# Fitting a nanobody to a helical surface of UPF0235 protein IPL57_00655

A surface that mixes oily and polar side chains poses two problems for a binder: covering the nonpolar groups, and replacing the hydrogen bonds that buried polar groups once made with water. The largely helical site on UPF0235 protein IPL57_00655, from Burkholderiales, presented such a mixture. All structures and binding effects described here were computed, and none was measured.

Target sequence: MASVSEEPDLLACLTANADGCALRVQIVPNAASTGCAGFHDGALRVRVQSPPIDGRANQALLRWLTEGLGLPGRAASLLSGHSARSKRVQLDCPRAQVAIWLLTQLPPDKGKQ

Starting nanobody: QVQLVESGGGLVQAGGSLRLSCAASGFTGIDLISGWYRQAPGKQRELVAAITIFGIINYGDSVKGRFTISRGNAKNTVYLQMNSLSVEDTAVYYCARLGLFTGGSGSRYREYYWGQGTQVTVSS

A model of the two together, with the target as the first chain:
Amino acid sequence: MASVSEEPDLLACLTANADGCALRVQIVPNAASTGCAGFHDGALRVRVQSPPIDGRANQALLRWLTEGLGLPGRAASLLSGHSARSKRVQLDCPRAQVAIWLLTQLPPDKGKQ
Amino acid sequence: QVQLVESGGGLVQAGGSLRLSCAASGFTGIDLISGWYRQAPGKQRELVAAITIFGIINYGDSVKGRFTISRGNAKNTVYLQMNSLSVEDTAVYYCARLGLFTGGSGSRYREYYWGQGTQVTVSS
């Protein structure tokens, strides 16, 4: 059963542009593994294994996005937030394709509603 | 009414292979995401594999390189080829599909469907 409670944040974190879309990200640093951690305030929360201001965190984020989306490494780049937890990422991938991919990264809502 | 029915589960020796199938009936919508999840006793249900309408495929970390998800030609059947099985793969495997539908007013809505599950048991 799909979680519709996160759909507004899913839509808010992605903005279409001429070359694909921009993704708003909030880093959750020093995690055991890199991956999706849900949404916060219109941004995708992404766990990374390194400190948030380390260039390794940026590399881990961009790699996770391109590998998950099946894109070449050059298809993801930082627009802002190189040294901050709040980052914006350019993806050379249509917004709809990124949105559907993000849904695969969330567990389906089993519903206690 | 939409039903997803898994088949192909069973008992297999470690190192062996199984192929699961998920057949959809009564499904009239667009298949946005089809996937396989599994749940072992005492564990949370986890993603095994998912394939999107755009052909993007995600695998759970523990099955990458060993499992392959695919769709049948008519897209009403989804397969999971499981190779190099180990006892840690023992679980109930569930088929799931996120569909996009058009309501009576012409509005669009999304709905997830789940199968009843098929047991996979890997013996050492």

Numbering runs sequentially along each chain, without an antibody scheme, and residues belong to the binder unless marked as the target's. Each round edited the working design, the best variant up to that point.

## Round 1: F54L and I56T

These CDR2 edits were predicted to destabilize the complex severely. F54 had rested against target A96, Q97 and I100, and I56 against target L69, Q97 and W101. The variant could not be placed reliably, but both smaller side chains probably covered less nonpolar surface.

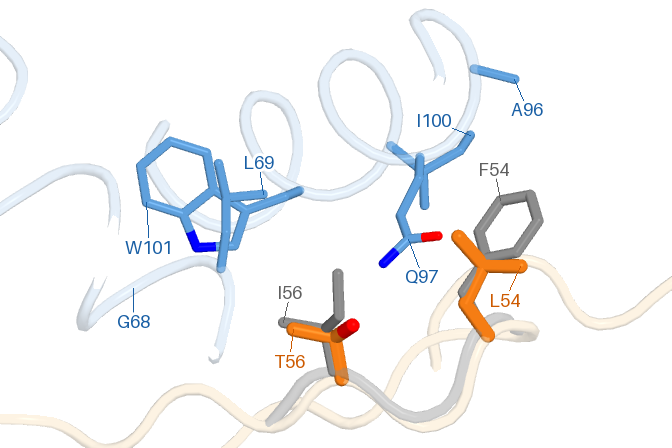
F54L and I56T on the earlier pose near target L69, I100 and W101, with old side chains gray, new ones orange and target residues blue. Each close-up shows one of several predicted models, with close polar atoms joined by dashes; the description keeps to bonds found in a majority of the models.

## Round 2: L32D and A50E

Introducing these two acids was computed to be highly unfavorable. L32 in CDR1 had touched target I100, and A50 in CDR2 target T104. No dependable pose emerged, plausibly because carboxylates are costly to bury against uncharged partners.

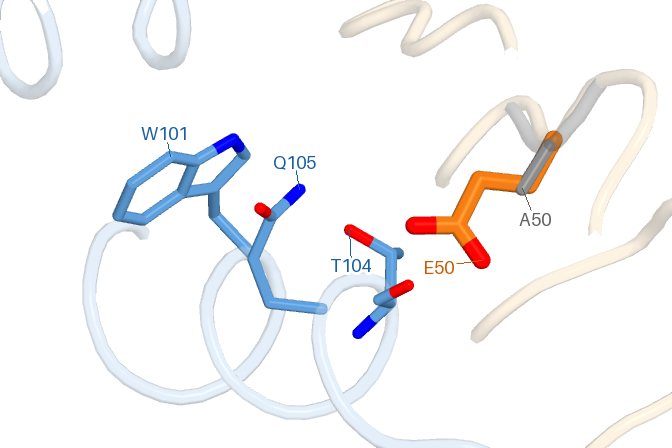
A50E on the earlier pose, beside target W101, T104 and Q105.

## Round 3: F54Y and N58F

This pair was far inferior by the score, and its pose was uncertain. Phenylalanine could not replace the hydrogen bonds from N58, in CDR2, to target W101 and T104. Tyrosine's added hydroxyl may also have crowded the helix beside position 54.

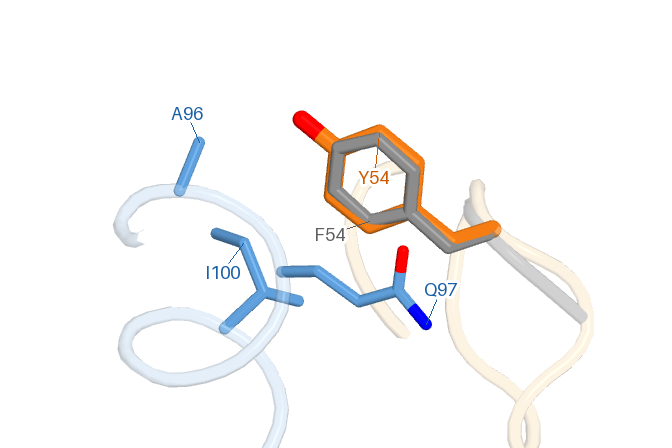
F54Y on the earlier pose, facing target A96, Q97 and I100.

## Round 4: I33M and Y112M

Two methionines were predicted to destabilize the complex greatly. I33 in CDR1 had spanned target I100, L103 and T104, while Y112 in CDR3 met target M1 and P108. The variant had no trustworthy pose; flexible chains perhaps fitted less snugly than the branch and ring they replaced.

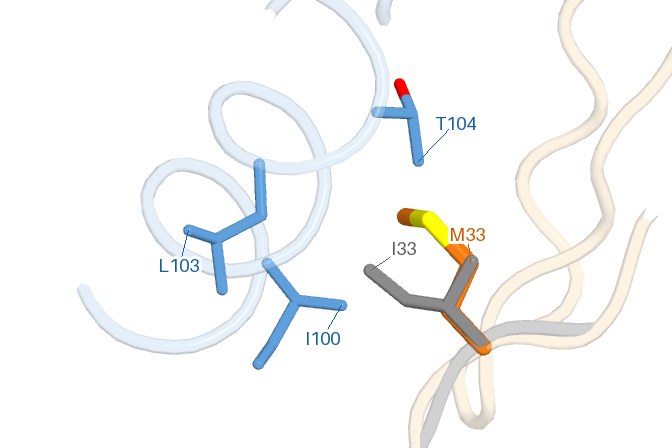
I33M on the earlier pose, among target I100, L103 and T104.

## Round 5: T52E and Y112W

By the score, this variant was markedly inferior. T52 in CDR2 had leaned on target I100, an unpromising neighbor for a charge. With the new geometry unresolved, the larger ring's effect near target P108 remained unclear.

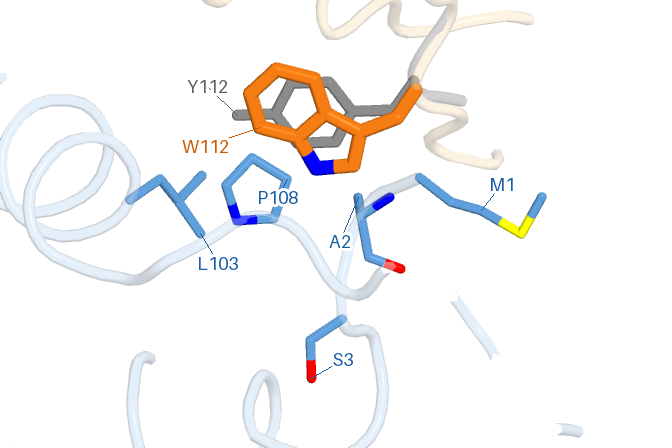
Y112W on the earlier pose, near target M1, L103 and P108.

## Round 6: A50V and E111Y

Together, these edits were predicted to stabilize the complex, and both entered the working design. V50 kept alanine's contact with target T104, possibly filling the space better. In CDR3, E111 had lacked a steady partner, and Y111 only grazed target A2 and K112. The gain came although N58 lost its hydrogen bond to target W101.

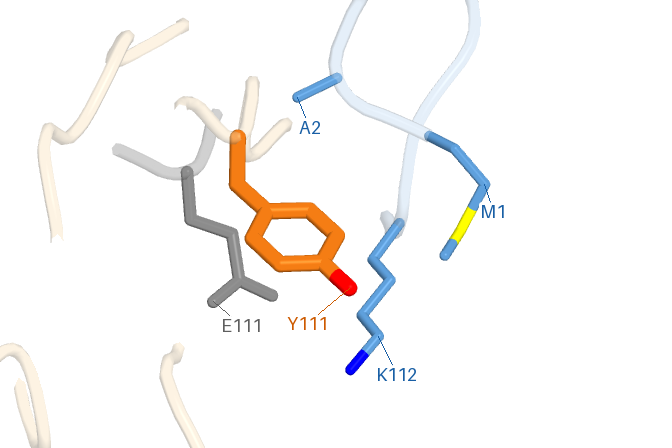
E111Y with target M1, A2 and K112.

## Round 7: S34A and R108V

This combination was computed to be favorable and was carried forward. Neither position 34 in CDR1 nor 108 in CDR3 touched the target steadily, before or after. The pose shifted, but direct contacts did not explain the improvement.

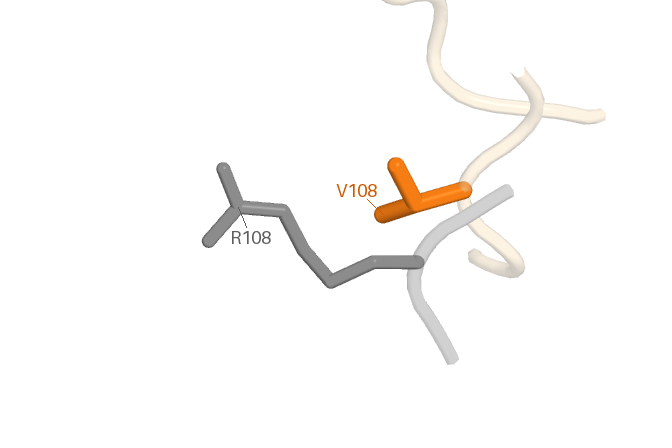
R108V, with no target residue close enough to draw.

## Round 8: T52Y and N58Y

The double tyrosine variant was far inferior by the score. In the working design, N58 now hydrogen-bonded to target W101, Q105 and the backbone of target G68. No reliable pose was found; two bulky rings may have disrupted that network and crowded target I100.

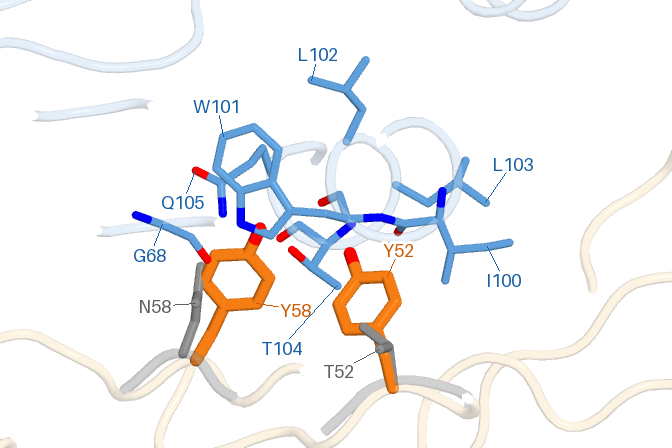
T52Y and N58Y on the earlier pose, near target G68, I100, W101 and Q105.

## Round 9: T52F and I56T

Strong destabilization was predicted for this pair, with no settled placement. Phenylalanine may have been too large beside target I100, while threonine offered less hydrocarbon than isoleucine to target L69 and W101.

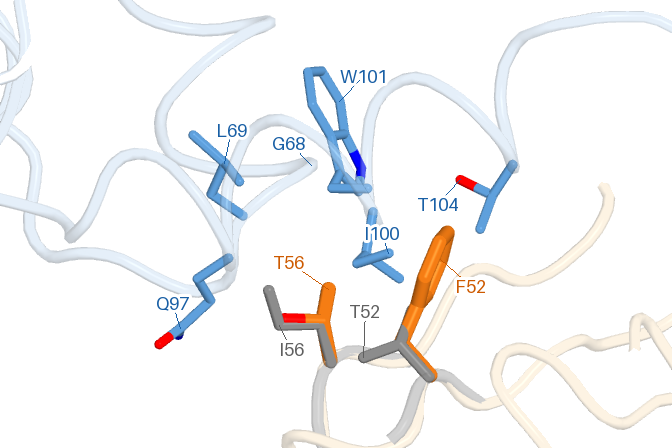
T52F and I56T on the earlier pose, against target L69, Q97, I100 and W101.

## Round 10: N58V and Y111L

These aliphatic replacements were computed to be very unfavorable, and the pose became doubtful. Y111 had no lasting target contact by this stage, so removing the hydrogen-bonding amide of N58 seemed the likelier cause.

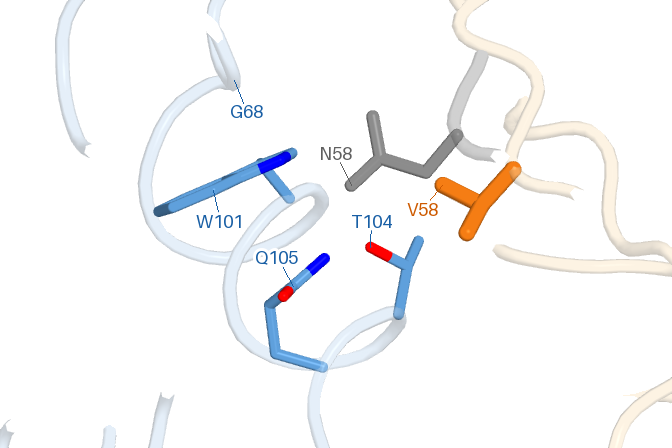
N58V with target G68, W101, T104 and Q105.

## Round 11: T52V and N58L

The complex was predicted to be heavily destabilized by these edits. Both roughly preserved size while removing polar groups, beside target I100 and W101 respectively. That suggested shape alone was insufficient, although no credible pose showed why.

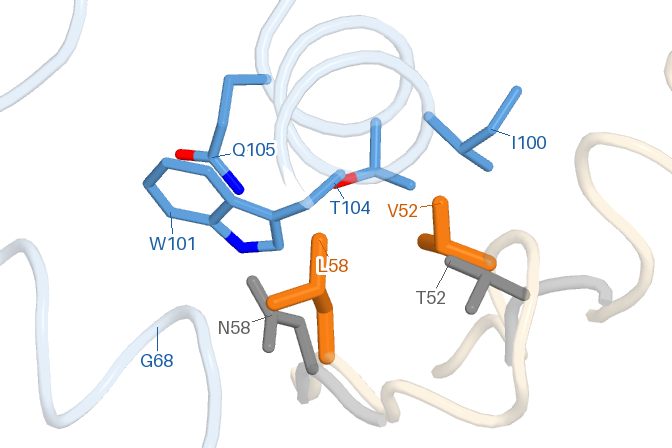
T52V and N58L on the earlier pose, near target I100, W101 and Q105.

## Round 12: F54S and R110W

This variant scored as greatly inferior and could not be positioned with confidence. Serine removed the ring covering target A96, Q97 and I100. In CDR3, R110 had touched target L103 and formed a salt bridge with target E7, which neutral tryptophan could not reproduce.

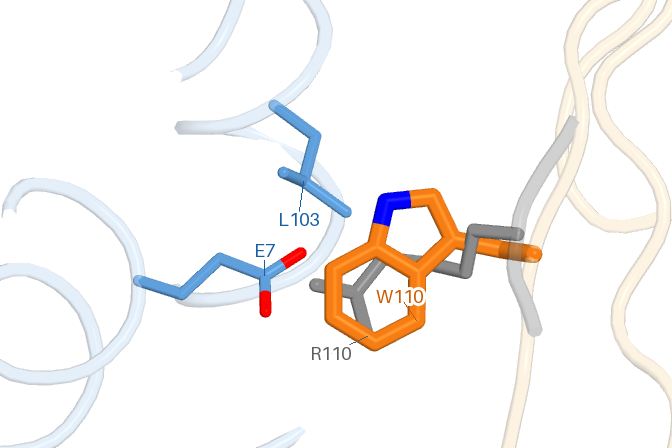
R110W on the earlier pose, beside target E7 and L103.

## Round 13: T52S and L98F

The computed effect was strongly unfavorable. Lacking threonine's methyl group, S52 only brushed target I100, while F98 in CDR3 retained leucine's contact with target L103. Elsewhere, I56 lost target Q97, and N58 gained a hydrogen bond to the backbone of target T104. Looser CDR2 packing may have outweighed that bond.

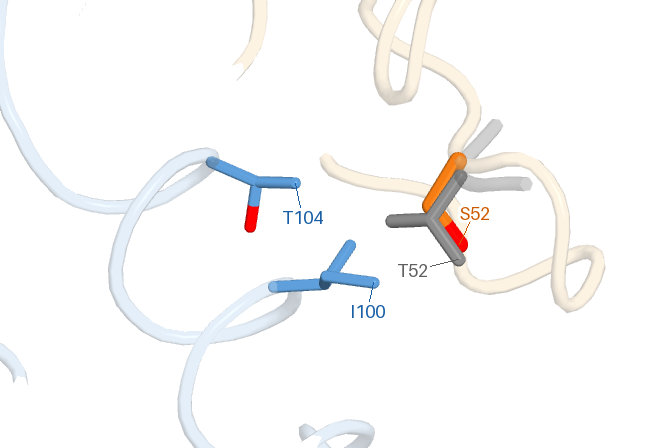
T52S with target I100 and T104.

## Round 14: F54L and Y112W

Combining these edits was predicted to destabilize the complex sharply, leaving its arrangement uncertain. F54 had covered target A96, Q97 and I100, and Y112 target P108. As in round 1, leucine may have substituted poorly for the flat phenyl ring.

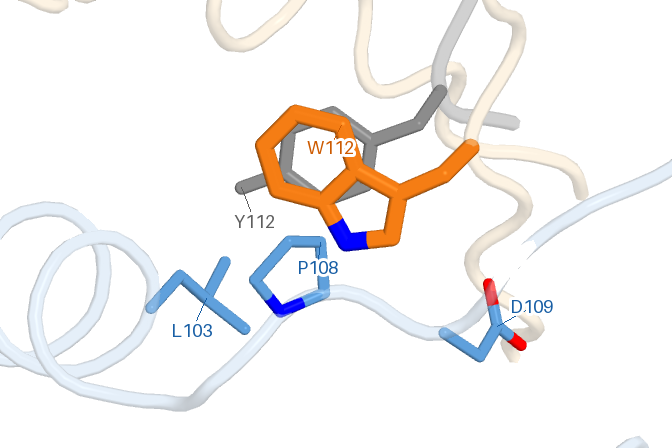
Y112W with target L103, P108 and D109.

## Round 15: L32S and N58Y

This pair was inferior by the score. S32 scarcely reached target I100, which leucine had contacted, and Y58 exchanged asparagine's hydrogen bonds for packing against target W101 and T104. Both I33 and V50 lost contact with target T104, suggesting that the disturbance spread beyond the edited positions.

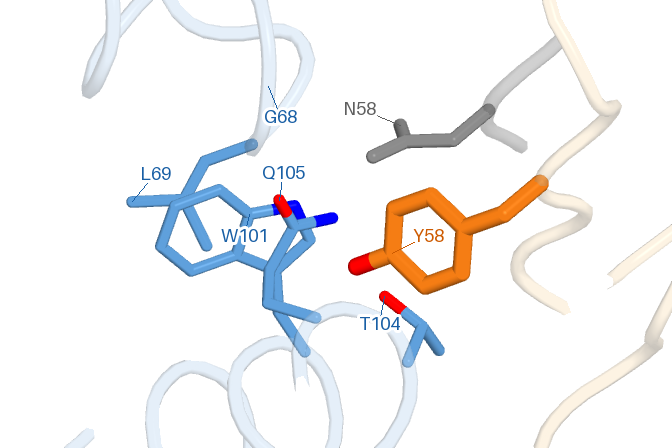
N58Y with target G68, W101, T104 and Q105.

## Round 16: N58R and Y112W

These edits were predicted to stabilize the complex and joined the working design. R58 replaced asparagine's network with a hydrogen bond to the backbone of target T104 and packing against target Q105. Arginine's long stem and hydrogen-donating tip plausibly suited both tasks. W112 lay against target P108, as tyrosine had. Because Y112W also appeared in rounds 5 and 14, the accompanying edit evidently mattered, and tryptophan's own contribution stayed unknown.

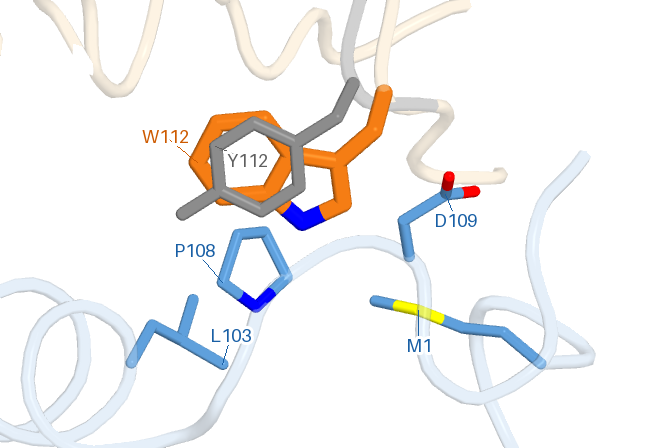
Y112W with target M1, L103, P108 and D109.

## Round 17: I56Q and R58S

This change was computed to be unfavorable. Q56 kept isoleucine's partners, target L69, Q97 and W101, while S58 hydrogen-bonded to target T104 and Q105. In the framework, W114 gained a hydrogen bond to the backbone of target K110, but R45 approached that lysine's positive charge. Repulsion, burial of a polar amide or loss of arginine's packing could each have contributed.

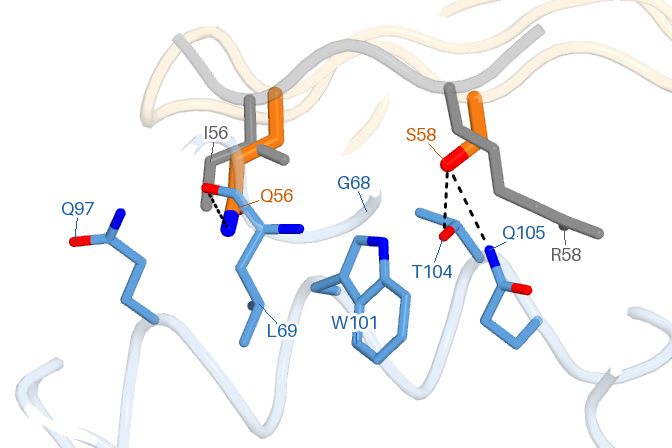
I56Q and R58S with target L69, Q97, W101, T104 and Q105.

## Round 18: T52R and Y111H

By the score, this variant was far inferior, and it lacked a reliable pose. Y111 had no steady target partner, so suspicion fell mainly on placing a long, charged arginine where T52 had met target I100.

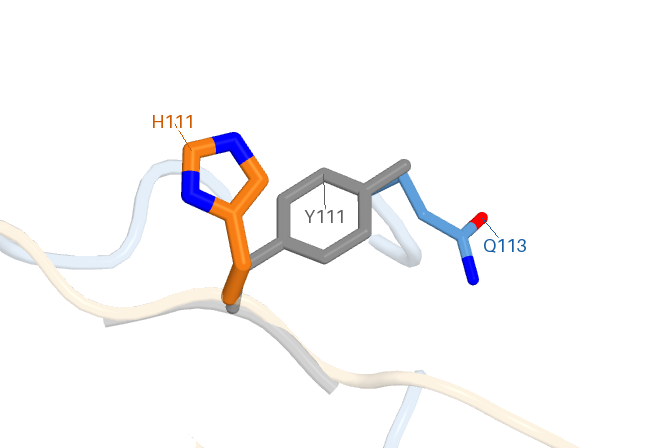
Y111H on the earlier pose, near target Q113.

## The resulting design

The best design came from round 16 and carried S34A, A50V, N58R, R108V, E111Y and Y112W. It was far superior to the start by the score, with a confidently predicted interface.

Its sequence: QVQLVESGGGLVQAGGSLRLSCAASGFTGIDLIAGWYRQAPGKQRELVAVITIFGIIRYGDSVKGRFTISRGNAKNTVYLQMNSLSVEDTAVYYCARLGLFTGGSGSVYRYWYWGQGTQVTVSS

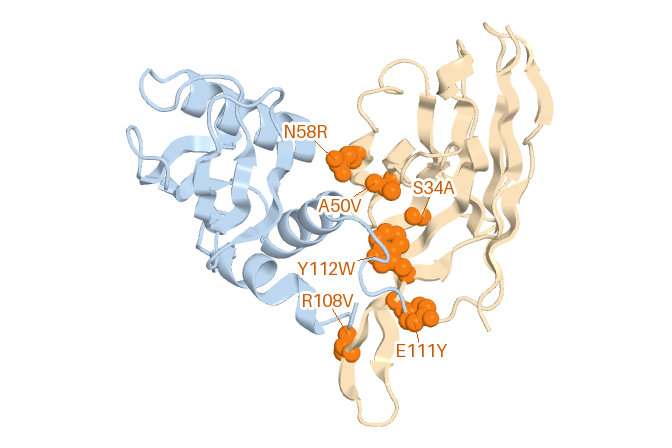
The final complex, with the target pale blue, the binder pale orange and side chains that differ from the start as orange spheres.

## What this target wants from a binder

The predictions favored nonpolar coverage around target I100 and W101, with branched I33 and I56, aromatic F54 and compact T52, alongside V50 against target T104. At position 58, they favored a hydrogen-bond donor with suitable reach: asparagine or, together with W112, arginine. Aromatic Y37, W112 and W114 gathered at target P108, while Y109 met target S3 and R110 met target L103.

The predictions disfavored variants that replaced T52 or F54, made position 56 polar, put aliphatic or aromatic residues at 58, or placed acids against the helix. Since every edit came in a pair, these preferences remained inferences about the individual positions.